What a cupin barrel domain from Alphaproteobacteria asks of an antibody

A phenylalanine sits on a strand of this target, its aromatic ring within reach of an antibody light chain, with polar and charged residues nearby. The target is a Cupin 2 conserved barrel domain-containing protein from Alphaproteobacteria, and the binder is an antibody Fv.

Target sequence: MTAPRDLPYTITGRDLVSQIQDLRVQILTLSDGECIPWHFHSTVYDIFVCLQGITRIKTRGPDAQYFLAAGEHCTVAPNTAHEVSCQDTQGCKFVLVQGIGAHDFNLAGNAIAADNL

Starting binder, HC then LC: VH: DVQLQESGPSLVKPSQTLSLTCSVTGDSVKFKRWSWIRKFPGNRLEYMGYVHNVDYYDYNPSLKSRISITRDTSKNQYYLDLNSVTTEDTATYYCANNSLAYWGQGTLVTVSA VL: DIVLTQSPATLSVTPGNSVSLSCRASQSILSILHWYQQKSHESPRLLIKYASRSLSGIPSRFRGRGRGTRFRLSINSVETEDFGMYFCQQSLDDPYTFGGGTKLEIK

Computed backbone of the complex, before any changes:
């Protein structure tokens, strides 16, 4: 990987708030129809805190859905595939906190394609 | 200001493939989800599916063996292909954005021998 | 598939009166329900997202409420431009599904 952000998707905004040893905090902005596709992290937890709009997070193993409004939060454990999306013309904005571990990005396919993984 | 417009044939024979185009202005078809919906005679709406750059499997299961939704980012268009049509596929077909806030004007496709 | 059942199928009202349209889901959909208006020869128009969030430009006489399996769209003081079809739609679970519609017509 020749760049830190060679990702297979595009979102409206990604602001690095802080990166120190074993902690990364970003603010992400998704427009209507944008998505961070199904993926998992090998070691880090993802902590999502919604700032604006509704942030949808789906997980597999365990299967769950979260619709986070402003101030709401959820945590996704390592090796848990998840997808992040927004279905609102105003978009959504959230904080992503990632802690101890490698900040990798491993594609896992979508919910319908789960039968094909 | 997002605008969508459907185009394609208004008449298709049974067993053929129905192919429609959605032309999008004011937004990009790349890296976003874009939808197809149809409205049958009798006012029944059916969500058909969407296209996304890394995720092309989210079709309505009732259509999964017959449907393909694709895109051409250079033309800013996305497409519906529905194979092996019958008279039961007669409907008004709409393209729409992900939240279904912006719709095309709709195009009536009649399947008739 | 999550089935959405709208009632009544037809609702006749004199302009100026208020009405309430019902949408019932076959299982809980939290608040992930949206309302559309469709007039003759027009495309559907999104009115309400997430049960109660009005889109910009939607008249305040339209109000949505509900959670779980039971949802309502209220129209206070119906105006002549309000006549047409109304649909509910859920986006909690794939495939997304629509209700069968309520026709709002002049009495």

Numbering runs sequentially along each chain, not by an antibody scheme. The structures and binding effects I describe are all computed, and none should be taken as a laboratory result.

That phenylalanine is the target's Phe67. In the starting model, LC Ile32 and Leu92 rest against it. HC Arg33 pairs with the target's Glu83, and HC Asn97, Asn98 and Ser99 hydrogen-bond to its Asp32. This design is our first template.

Round one brings HC Tyr56Arg, HC Asn98Ser and LC Tyr50His. This variant is predicted to engage the target far less strongly than the template does. Asn98 gives up its hydrogen bonds to the target's Asp32 and the backbone of Cys86, while His50 gains one to the backbone of Gln87. Arg56 only grazes Ala113. The whole binder also shifts, so the contacts don't single out a culprit. The template stays.

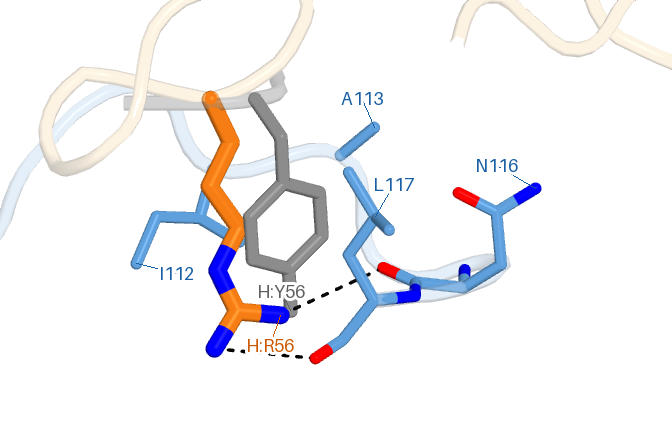
Close-up of HC Tyr56Arg, old side chain gray and new one orange, with the target's Ile112, Ala113, Asn116 and Leu117 in blue. The close-ups each come from a single predicted structure, whose polar contacts are dashed; some don't hold up in repeat predictions, and the text doesn't count them.

Round two combines HC Asp55Ala, LC Lys49Ile and LC Leu92Phe. Bearing these substitutions, the binder is predicted to bind the target more strongly. Phe92 keeps its backbone hydrogen bonds to the target's Arg56 and Gln65 and still meets Phe67, perhaps more favorably, ring to ring. Positions 55 and 49 make only light contact at most, before and after. This becomes the template.

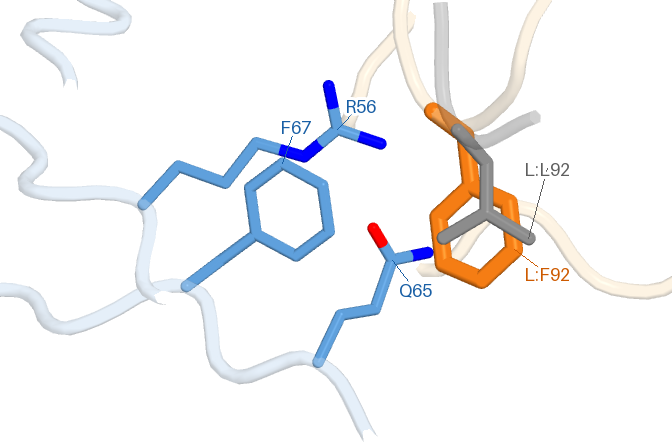
Close-up of LC Leu92Phe with the target's Arg56, Gln65 and Phe67.

Round three pairs HC His52Tyr with LC Phe92Tyr. With both in place, the binder plausibly binds the target better, by prediction. His52 was touching the target's Asn116; Tyr52 lies against Cys35 instead, where its larger ring may fill space better. Tyr92 keeps every contact Phe92 had. The binder shifts, and HC Tyr56 reaches Ile112. The pair becomes part of the template.

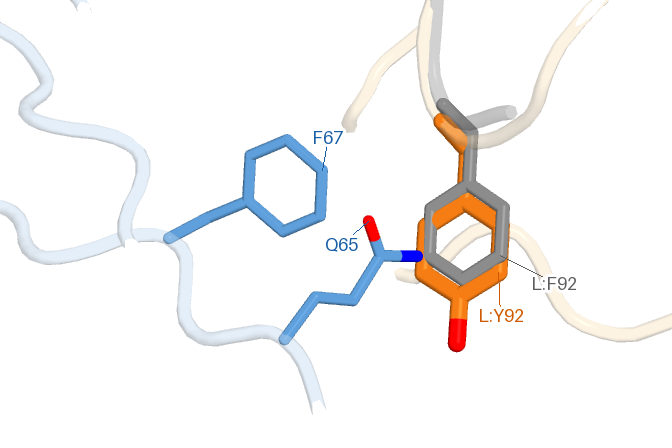
Close-up of LC Phe92Tyr with the target's Gln65 and Phe67.

Round four takes HC Ser99His, HC Ala101Thr, LC Ile32Tyr and LC Arg53His. This variant is predicted to engage the target far less strongly than the template does. Yet His99 keeps its bonds to the target's Asp32 and adds others to the backbone of Cys86 and Gln87, Thr101 meets Thr89, and Tyr32 still covers Phe67. What disappears is Arg53's salt bridge with Asp88, a loss of charge pairing that may contribute. The template stays.

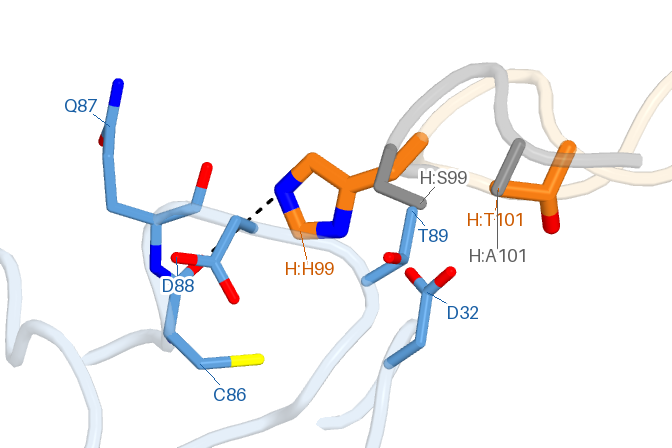
Close-up of HC Ser99His and Ala101Thr with the target's Asp32, Cys86, Gln87, Asp88 and Thr89.

Round five tries HC Phe31Trp, HC Asn53Phe and LC Asp94Asn. Bearing these substitutions, the binder is predicted to bind with about unchanged strength. Trp31 holds the target's Tyr9 and Thr10 and adds Pro8, and Phe53 settles against Ala114. Uncharged Asn94 cannot keep Asp94's salt bridge with Lys58; the added aromatic contact may offset that. The template stays.

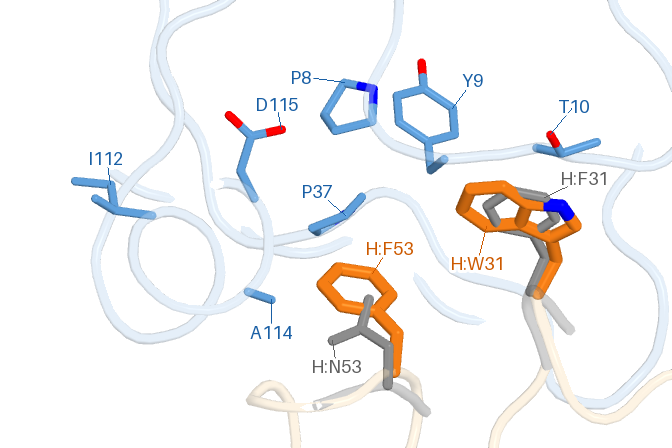
Close-up of HC Phe31Trp and Asn53Phe with the target's Pro8, Tyr9, Thr10, Pro37, Ile112, Ala114 and Asp115.

Round six introduces HC Asn97Glu, HC Ser99Arg and LC Ser91Gly. With these in place, the binder plausibly binds the target much worse, by prediction. In the template, Asn97 and Ser99 hydrogen-bond to the target's Asp32, and Ser91 to Gln87. The model finds no placement of the variant it can trust, so there are no new contacts to read. One suspicion is that Glu97 sets negative charge against Asp32. The template stays.

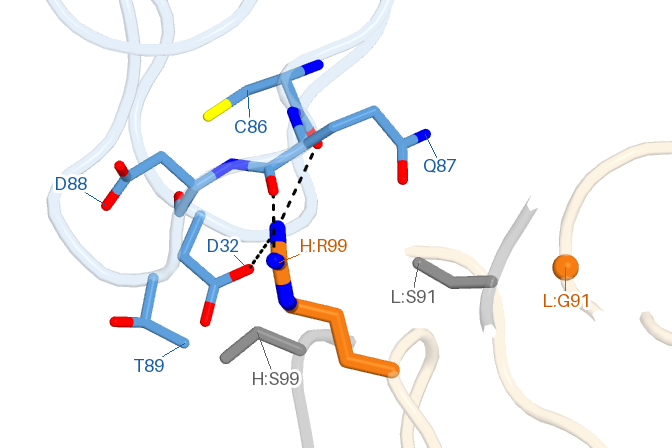
Close-up of HC Ser99Arg and LC Ser91Gly with the target's Asp32, Cys86, Gln87, Asp88 and Thr89.

Round seven makes HC Asn53Ala, LC Ile49Leu, LC Tyr50Ser and LC Ser91Met. This variant is predicted to engage the target about as strongly as the template does. Ser50 loses Tyr50's hydrogen bond to the backbone of the target's Gln87 and most of its contact with Ile54. Met91 loses Ser91's hydrogen bonds to Gln87. Leu49 moves from Thr89 to Asp88, and Ala53 touches nothing. The contacts alone would suggest a penalty, and they don't explain its absence. The template stays.

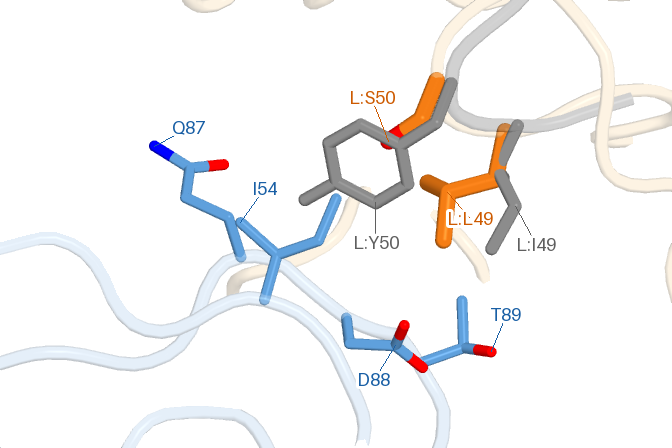
Close-up of LC Tyr50Ser and Ile49Leu with the target's Ile54, Gln87, Asp88 and Thr89.

Round eight carries HC Arg33Lys, HC Ala55Asp, LC Ile32Val and LC Leu55Thr. Bearing these substitutions, the binder is predicted to bind the target more strongly. Lys33 keeps the backbone pairing with the target's Gly33 and the salt bridge with Glu83, and now touches Cys35; its positive charge plausibly suits the spot. Val32 still meets Phe67. Asp55, the starting residue restored, and Thr55 make no steady contact. All four enter the template.

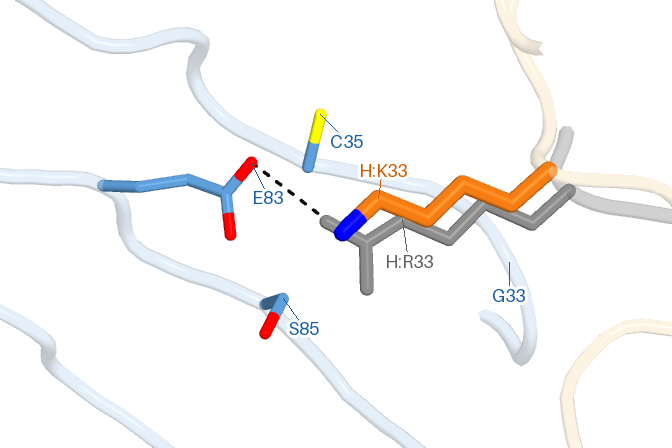
Close-up of HC Arg33Lys with the target's Gly33, Cys35, Glu83 and Ser85.

Round nine sets HC Tyr52Ile, HC Tyr57Met and LC Tyr92Gln. With these in place, the binder plausibly binds the target much worse, by prediction. Ile52 still touches the target's Cys35, and Met57 keeps its backbone bond to Asn110. Gln92, however, keeps its backbone bond to Gln65 but loses the one to Arg56, along with the contact with Phe67. A polar chain without a ring is probably a poor partner for that phenylalanine. The template stays.

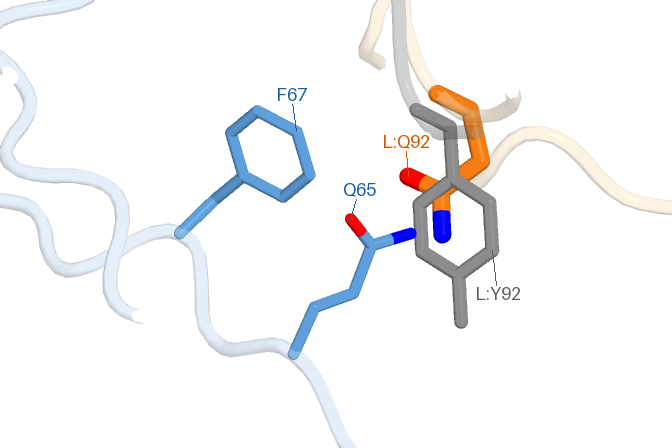
Close-up of LC Tyr92Gln with the target's Gln65 and Phe67.

Round ten joins HC Lys32Arg, HC Tyr56Ser, HC Tyr57Arg and LC Tyr50Leu. This variant is predicted to engage the target far less strongly than the template does. Arg32 gains a salt bridge with the target's Glu34. Tyr56, though, had been touching Pro37, Trp38 and Asn110 and hydrogen-bonding to Glu83 and the backbone of Trp38; Ser56, probably too small to reach, does none of this. Arg57 ends up near Arg60, like charge facing like, and the binder shifts. The template stays.

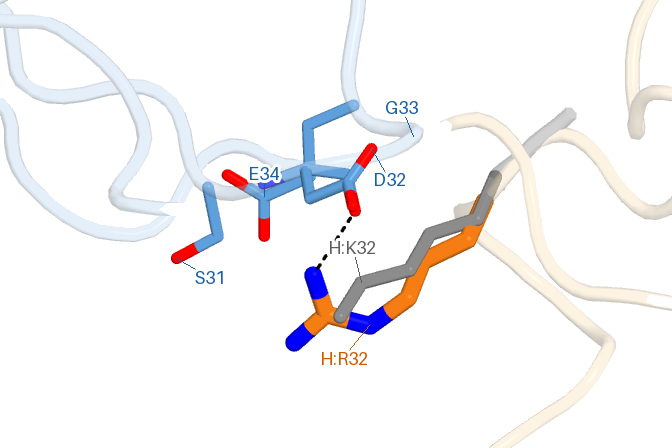
Close-up of HC Lys32Arg with the target's Ser31, Asp32, Gly33 and Glu34.

Round eleven swaps in HC Lys32Gln, HC Tyr52Leu, HC Asp58Tyr and LC Tyr50Thr. Bearing these substitutions, the binder is predicted to bind the target far less strongly. Gln32 drops the target's Glu34, and Leu52, lacking a ring, only grazes Cys35, which may matter. Thr50 trades Ile54 and the backbone of Gln87 for a hydrogen bond to Asp88. Tyr58 touches Asn110 as lightly as Asp58 did. The template stays.

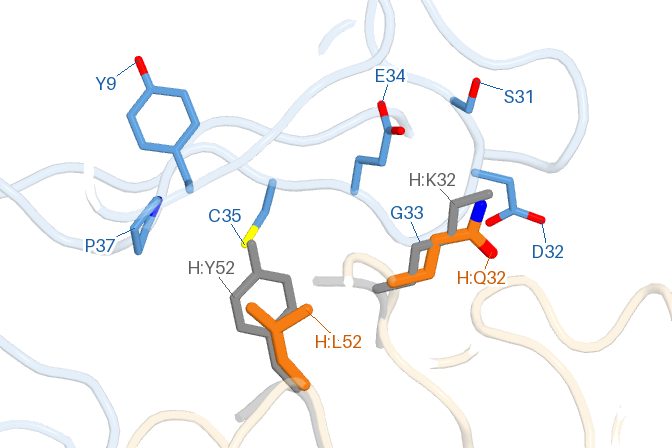
Close-up of HC Lys32Gln and Tyr52Leu with the target's Tyr9, Ser31, Asp32, Gly33, Glu34, Cys35 and Pro37.

Round twelve has HC Lys33Gln and LC Tyr96Lys. With both in place, the binder plausibly binds the target worse, by prediction. Gln33 keeps the backbone pairing with the target's Gly33 but, having no charge, loses the salt bridge with Glu83; contact with Cys35 goes too. Lys96 merely brushes Gln87, where Tyr96 had a hydrogen bond. The template stays.

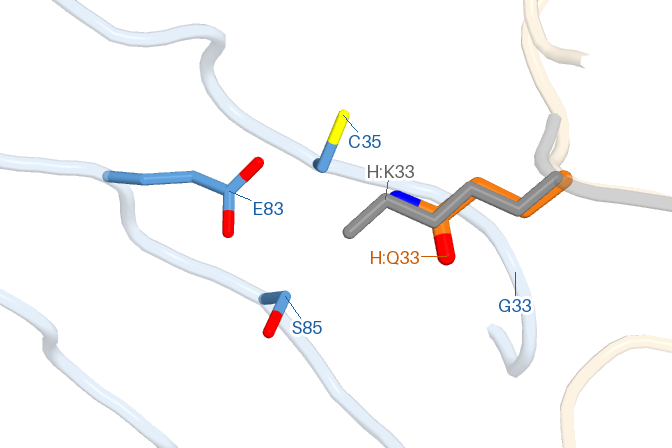
Close-up of HC Lys33Gln with the target's Gly33, Cys35, Glu83 and Ser85.

Round thirteen offers HC Asn98Ser, HC Tyr102Leu and LC Tyr96Arg. This variant is predicted to engage the target about as strongly as the template does. Ser98 loses Asn98's hydrogen bonds to the target's Asp32 and the backbone of Cys86, and Arg96 loses the one to Gln87. Leu102 gives up a light touch on Thr89. The contacts don't explain why so little changes. The template stays.

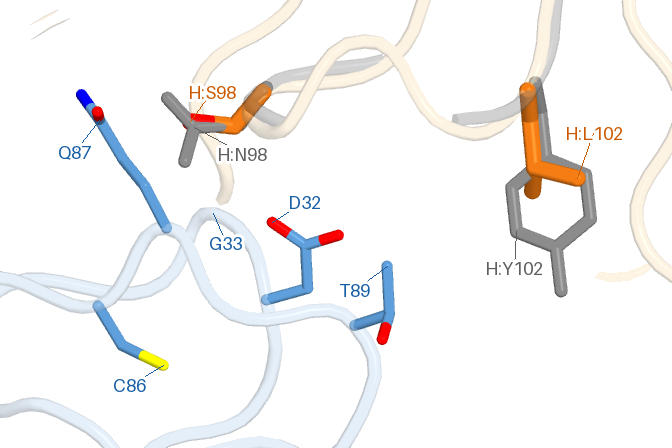
Close-up of HC Asn98Ser and Tyr102Leu with the target's Asp32, Gly33, Cys86, Gln87 and Thr89.

Round fourteen puts together HC Phe31Gly and LC Ile49Lys. Bearing these substitutions, the binder is predicted to bind with about unchanged strength. Gly31, with no side chain, loses the target's Pro8 and Tyr9 and only grazes Thr10. Lys49 forms a salt bridge with Asp88, which may compensate. The template stays.

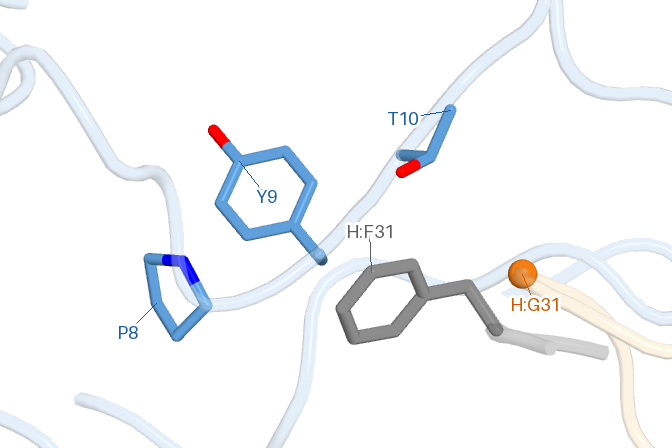
Close-up of HC Phe31Gly with the target's Pro8, Tyr9 and Thr10.

Round fifteen holds HC Asn98Ser, LC Leu30Ile and LC Ser91Asn. With these in place, the binder plausibly binds the target about the same, by prediction. Ser98 again loses the side-chain bonds of Asn98, though its backbone now bonds to the target's Gln87. Ile30 rests on Phe67, and Asn91 keeps the hydrogen bond to Gln87. These gains may balance the loss. The template stays.

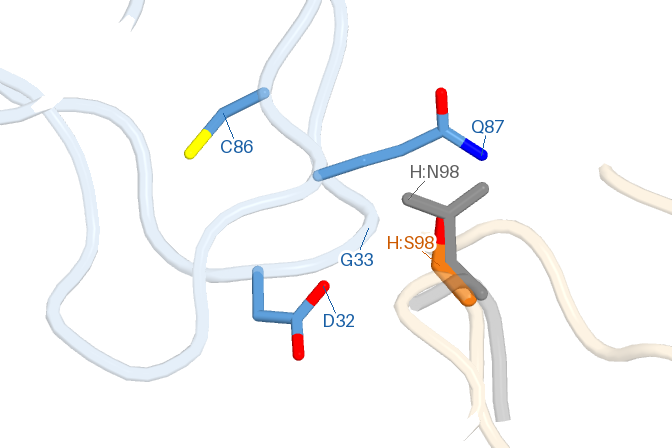
Close-up of HC Asn98Ser with the target's Asp32, Gly33, Cys86 and Gln87.

So the best design overall is the template set in round eight, predicted to bind far more strongly than the starting binder.

Best design, HC then LC: VH: DVQLQESGPSLVKPSQTLSLTCSVTGDSVKFKKWSWIRKFPGNRLEYMGYVYNVDYYDYNPSLKSRISITRDTSKNQYYLDLNSVTTEDTATYYCANNSLAYWGQGTLVTVSA VL: DIVLTQSPATLSVTPGNSVSLSCRASQSILSVLHWYQQKSHESPRLLIIYASRSTSGIPSRFRGRGRGTRFRLSINSVETEDFGMYFCQQSYDDPYTFGGGTKLEIK

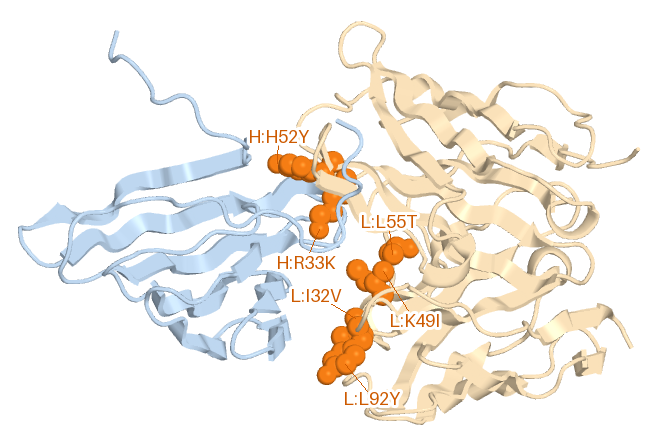
The whole final complex, target pale blue and binder pale orange, with side chains that differ from the start as orange spheres.

What, then, does this target want from a binder? At LC 92, facing the target's Phe67, the predictions favor an aromatic side chain: Phe and Tyr both arrive in improved designs, Gln in a much weaker one. At HC 33, beside Glu83, they favor positive charge, with Lys in an improvement and uncharged Gln in a decline. At HC 52 and 56 they favor keeping tyrosine: every replacement tried there falls far behind, though always in company. The same caution covers HC 97 and 99, where Asn and Ser face Asp32; adding a negative charge there looks risky. A positive LC 53 can pair with Asp88.

Other positions look forgiving. HC 31 accepts Trp or Gly, HC 98 accepts Ser, and LC 91 accepts Met or Asn, all with little predicted change in the combinations tried. Losing a visible contact is therefore not always costly here. What the predictions advise against is stripping the ring from LC 92 or the charge from HC 33, and, more tentatively, disturbing HC Tyr52 and Tyr56.